The binder covered a mostly helical surface of a bacterial LuxR-family regulatory protein, where a hydrophobic patch lay beside two short loops and a rim of charged side chains. All structures and changes in binding described here were computed, not measured.

Target sequence: MLTDQQAAILPEYGNKRTTPISNAYSVLTKRSIFSKRETEILFWMAEGLTSKEIALKLYVSEHTIINHRKNMQEKSGVPNAVALVSYAIRNGFI

Starting minibinder, 91 residues: SDYYKDFFKVMYRLFRRKLPPKLFRRFKDILDLFENNDINDPKIKKKIVKKIDRFKKLIKSAQKKGDKLSPRVAKRAKRFMGFLEDDLFNN

The two are predicted to dock like this:
């Protein structure tokens, strides 16, 4: 219907001159805010792997995994890795 | 906090029928502490670490006795405890 039109999704229909189509489709389709690499890391975190173990599995440094984890926590607004995995599950990202 | 609820539900489903009842109760006790307390509080961190260490020792003991505990389940349970410890200290 019209809800998926240029201004349909947000705060009031027709309130904005620009269309937030890409953002709207993310909300409607449950598009992940996480990249493919980040989703892969989330999967292993949900399996209980530490950053060191994930780094070994993905052939990168532990620092690389820690940085990805911190970036994902910032994107999600969550305080730690357990909360990050819970957030990802709640929102269907894994 | 509500932050942990969905992850811990998955953990309960994975382990409830696969850990011996005594081990599952200790597993649950650790997760309850994590969920219901301020994990940035040093006293809470110490309490969780102690319970994790005891849980790991009980898993090792159960494996030596040949209790109903598959090696795969034991490995996964210990891995999640390591994940929780990592999270307590690497935020």
């Amino acid at each position: 219907m019209l809800t998926d039109q240029q201004a349909a999704i947000l705060p009031e229909y027709g309130n904005k001159r620009t269309t937030p189509i890409s953002n709207a489709y993310s909300v409607l389709t449950k598009r992940s805010i996480f990249s493919k690499r980040e989703t892969e890391i989330l999967f292993w975190m949900a399996e209980g792997l530490t950053s060191k173990e994930i780094a070994l599995k993905l052939y990168v440094s532990e620092h690389t995994i820690i940085n990805h984890r911190k970036n994902m926590q910032e994107k999600s607004g969550v305080p730690n890795a357990v909360a990050l995995v819970s957030y990802a599950i709640r929102n269907g990202f894994i | 906090s509500d932050y942990y609820k969905d992850f811990f539900k998955v953990m309960y489903r994975l382990f409830r029928r696969k850990l011996p009842p005594k081990l599952f109760r200790r597993f649950k006790d650790i997760l309850d502490l994590f969920e219901n307390n301020d994990i940035n509080d040093p006293k809470i961190k110490k309490k969780i670490v102690k319970k994790i260490d005891r849980f790991k020792k009980l898993i090792k003991s159960a494996q030596k006795k040949g209790d109903k505990l598959s090696p795969r389940v034991a490995k996964r349970a210990k891995r999640f405890m390591g994940f929780l410890e990592d999270d307590l200290f690497n935020n």

Binder helices 1 and 4 formed most of the interface. The binder's Y4, F7, F8 and F83, with F34 from helix 2, surrounded target V82, while binder D87 hydrogen-bonded to the backbone of target A81 and V82. Each step altered the reference, meaning the best binder so far.

Step 1 changed D to G at position 6 and D to K at position 86, and predicted affinity decreased sharply. Binder D6 had formed a salt bridge with target R90, and D86 another with target R69. The variant could not be placed reliably. Lysine may have repelled R69 and glycine may have loosened helix 1, but their effects were not separated.

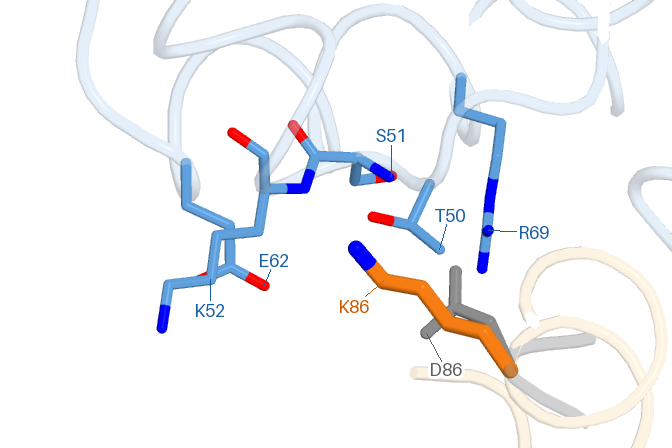
D to K at position 86, overlaid on the earlier pose near target E62 and R69, with the old side chain gray, the new orange and target residues blue. Here and below, any dashes link polar atoms that lie close in one sampled model; only those that persist from model to model count as bonds in the text.

Step 2 substituted Y to F at position 3 and R to F at position 76, with a large decrease in predicted affinity. Binder Y3 had rested against target P79 and A83, and binder R76 had paired with target E47. No dependable pose emerged to show whether the missing hydroxyl or the missing charge mattered more.

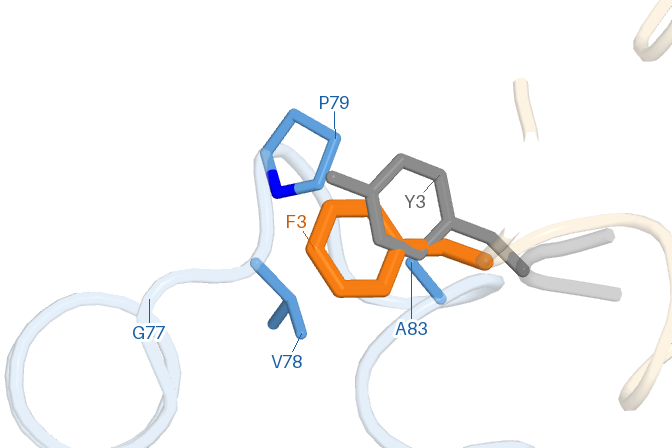
Y to F at position 3, near target P79 and A83.

In step 3, F to A at position 80 and G to S at position 82 greatly decreased predicted affinity. On binder helix 4, F80 had covered target A46, E47 and G48, while G82 had grazed target T50. Losing the ring plausibly cost packing, although serine could also have contributed, and the variant's placement was uncertain.

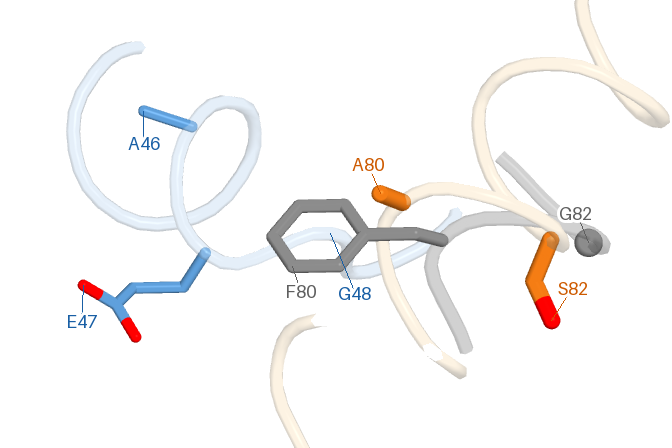
F to A at position 80 and G to S at position 82, with target A46, E47 and G48.

Step 4 changed D to E at position 86, and predicted affinity increased greatly. The glutamate kept the contact with target T50 and the salt bridge to R69, and added hydrogen bonds to the backbone and side chain of target S51. Its extra methylene probably supplied the reach, outweighing the nearby like charge of target E62. This design became the reference.

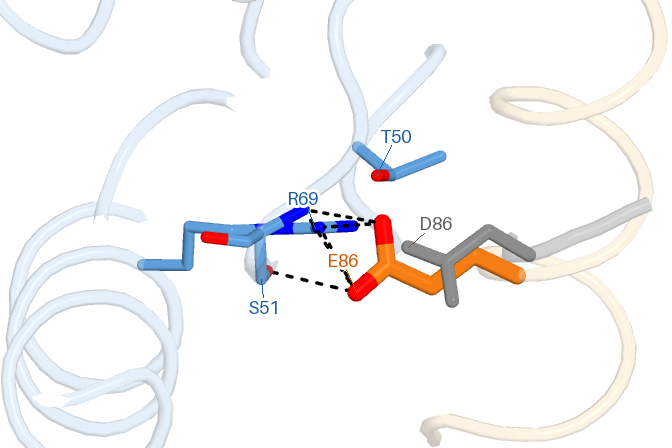
D to E at position 86, beside target T50, S51 and R69.

Step 5 combined D to I at position 6 with R to E at position 79. Predicted affinity decreased steeply. Binder D6 had touched target S86, I89 and R90, and binder R79 had lain against target G48 and L49. A new acid near target E47 and E53 may have been unfavorable, but no trustworthy pose was available to support this.

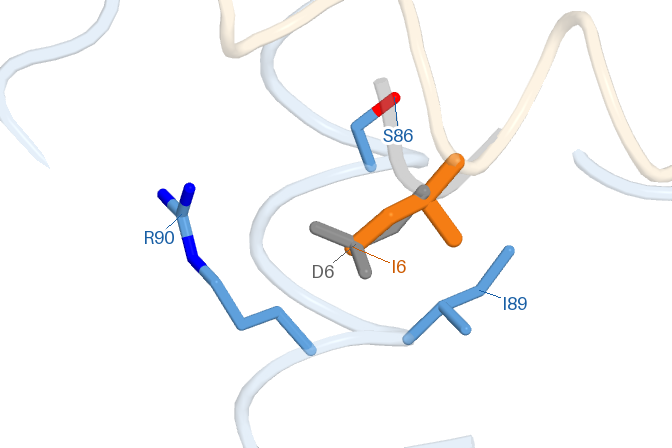
D to I at position 6, with target S86, I89 and R90.

Step 6 paired L to R at position 14 with R to G at position 79, and predicted affinity increased. On binder helix 1, L14 had made no lasting contact, whereas arginine reached target E47 through a salt bridge and a hydrogen bond to its backbone. Binder R76 lost its own bridge to E47, and G79 only brushed the target. The new arginine seemed the likelier source of the gain, though it was not tested alone. Both substitutions were carried forward.

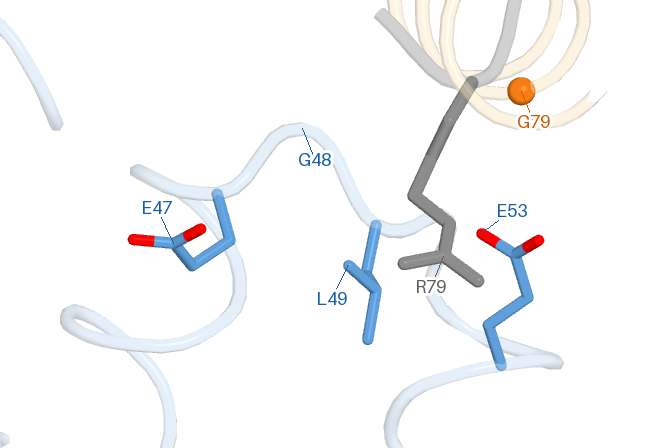
R to G at position 79, near target E47, G48, L49 and E53.

In step 7, D to S at position 6 and F to L at position 7 decreased predicted affinity. Serine gave up the salt bridge with target R90. Leucine still met target V85, S86 and I89, but no longer reached A46 and V82 as the ring had, suggesting poorer coverage of the hydrophobic patch.

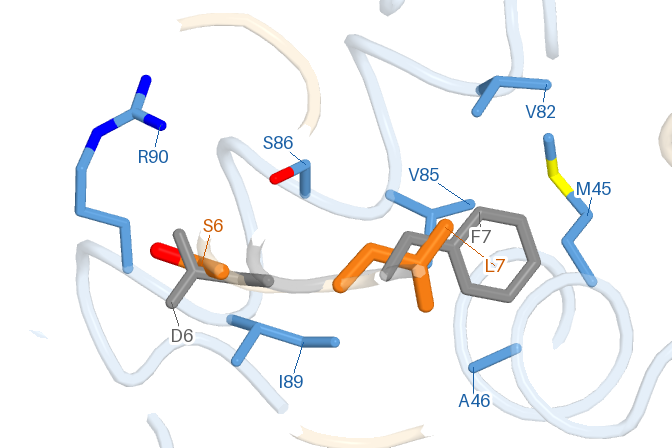
D to S at position 6 and F to L at position 7, with target A46, V82, I89 and R90.

Step 8, Y to N at position 4, left predicted affinity about the same. Asparagine stayed against target V82 but lost the hydrogen bond to N80 and the packing with N80 and A83. New contacts from binder M11 and R76 to target E47 may have compensated. The reference kept its tyrosine.

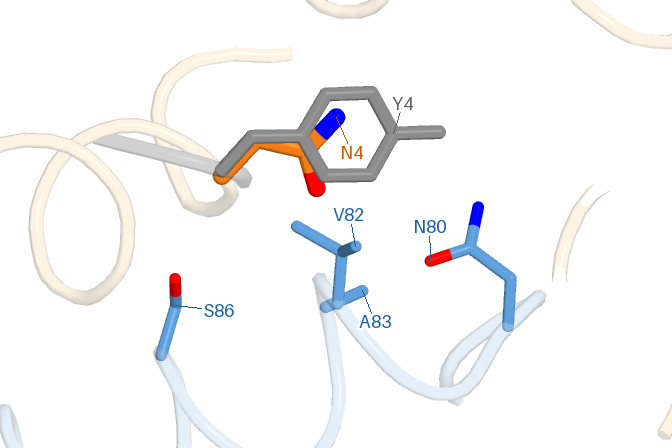
Y to N at position 4, beside target N80, V82 and A83.

Step 9 changed R to I at position 14 and E to Q at position 86, bringing a large decrease in predicted affinity. The substitutions removed the charges that had paired with target E47 and R69. Losing either bridge or both could explain the result, though the variant had no reliable pose to inspect.

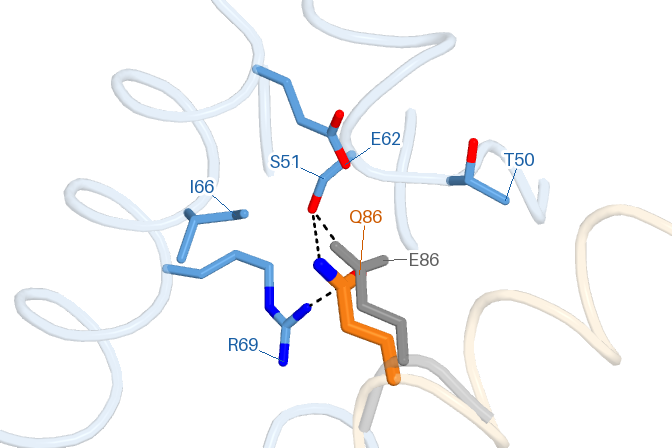
E to Q at position 86, near target S51, E62 and R69.

With Y to W at position 4 and N to Q at position 91 in step 10, predicted affinity decreased. Tryptophan retained contact with target V82 but not N80 or A83. At the binder's C-terminus, glutamine lost the hydrogen bond to target Q73 and the packing against N80. Binder F34 also left target V82. Since asparagine at position 4 had tolerated similar local losses, tryptophan's bulk or the combined changes may have been responsible.

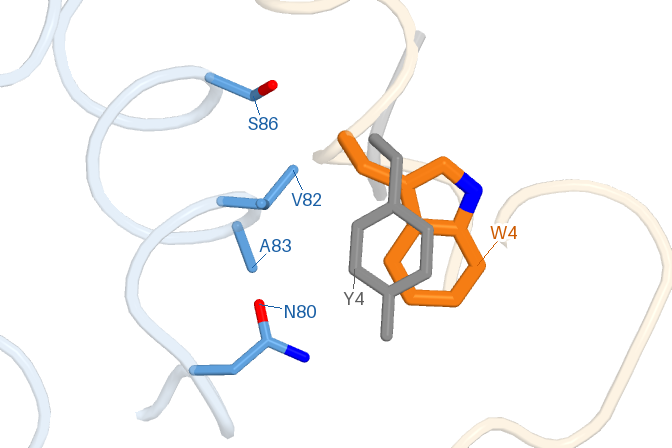
Y to W at position 4, beside target N80, V82 and A83.

Step 11 introduced F to P at position 34 and N to V at position 91, and predicted affinity decreased sharply. Neither new residue held a steady contact, where binder F34 had met target V82 and binder N91 had met target Q73 and N80. Proline may also have distorted helix 2.

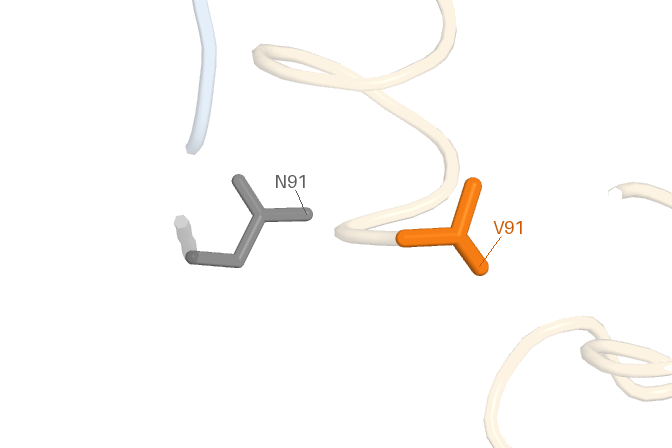
N to V at position 91, with the old binder overlaid on the new pose and no target residue close enough to draw.

Step 12 tested F to L at position 7 alone, which decreased predicted affinity. Its contacts with target A46 and V82 again disappeared. With binder D6 unchanged, this supported the inference that the broad aromatic ring fitted the patch better than a smaller, branched side chain.

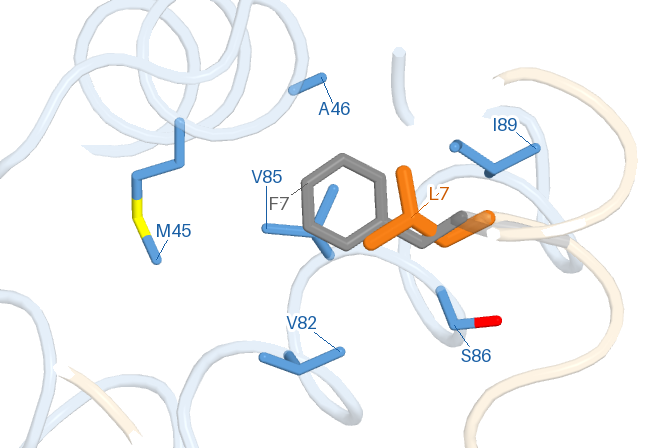
F to L at position 7, among target A46, V82, V85 and I89.

In step 13, K to V at position 5 produced a large decrease in predicted affinity. Lysine had only skimmed target S86, and valine skimmed S86 and R90, so the contacts did not explain the result. Valine's low helix propensity was one possible cause.

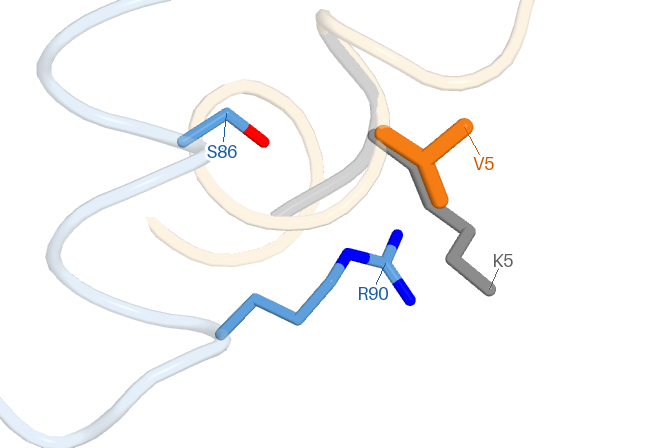
K to V at position 5, near target S86 and R90.

After K to R at position 22 in step 14, predicted affinity was essentially unchanged. Neither residue at this helix 2 position engaged the target steadily, and the charge was conserved. The substitution was not kept.

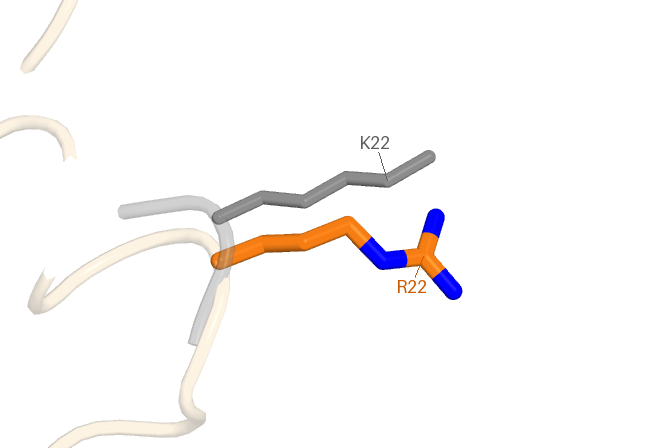
K to R at position 22, with no target residue close enough to draw.

Step 15 changed N to I at position 91, and predicted affinity held roughly level. Isoleucine gave up the contacts with target Q73 and N80 and merely grazed K70, suggesting that the terminal hydrogen bond contributed little. The reference stood.

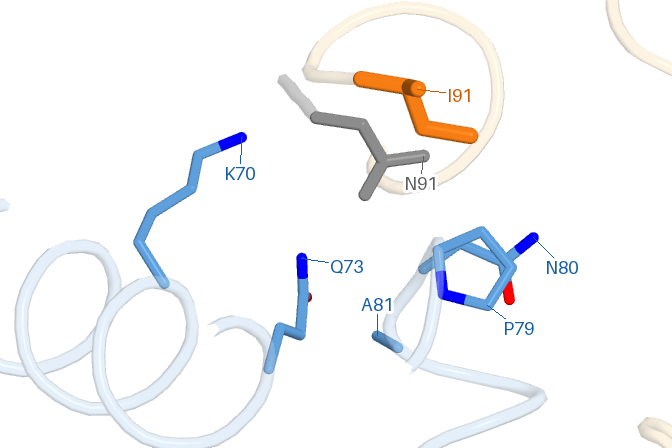
N to I at position 91, with target K70, Q73 and N80.

Step 16 combined D to P at position 6 with K to R at position 65. Predicted affinity increased, and both were kept. Proline lay against target S86, I89 and R90 as aspartate had, but without the salt bridge, while position 65 on helix 3 made no steady contact before or after. Proline's rigid ring may have suited a site so near the start of helix 1, although neither substitution was isolated.

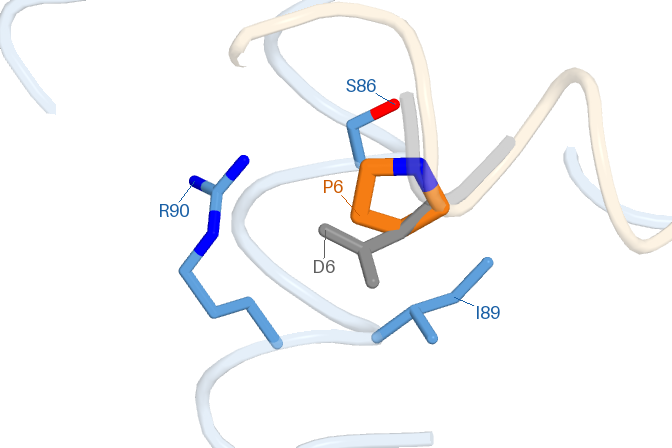
D to P at position 6, against target S86, I89 and R90.

That design was the best overall, with a confidently modelled interface and much higher predicted affinity than the start. It carried D to P at position 6, L to R at position 14, K to R at position 65, R to G at position 79 and D to E at position 86.

Final sequence: SDYYKPFFKVMYRRFRRKLPPKLFRRFKDILDLFENNDINDPKIKKKIVKKIDRFKKLIKSAQKRGDKLSPRVAKRAKGFMGFLEEDLFNN

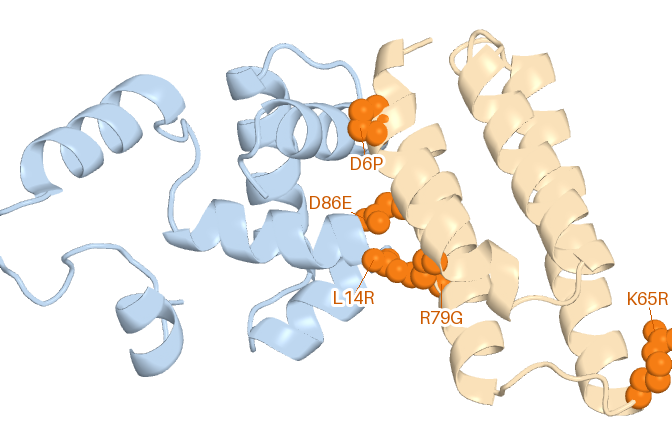
The final complex, with the target pale blue, the binder pale orange and side chains that differ from the start as orange spheres.

The predictions favored an aromatic cluster around target V82, including binder F7, F8, F34 and F83, with phenylalanine preferred to leucine at position 7. At the rim, they favored glutamate at binder position 86, reaching target S51 and R69, and, less directly, arginine at position 14 facing target E47. Binder D87 retained its hydrogen bonds to the target backbone but was never varied. Position 6 accepted proline in place of a charge, position 4 tolerated asparagine, and position 91 tolerated isoleucine. The predictions disfavored valine at position 5 and, on the evidence of paired substitutions only, removing the acid at position 86, trimming the ring at position 80 or placing proline at position 34.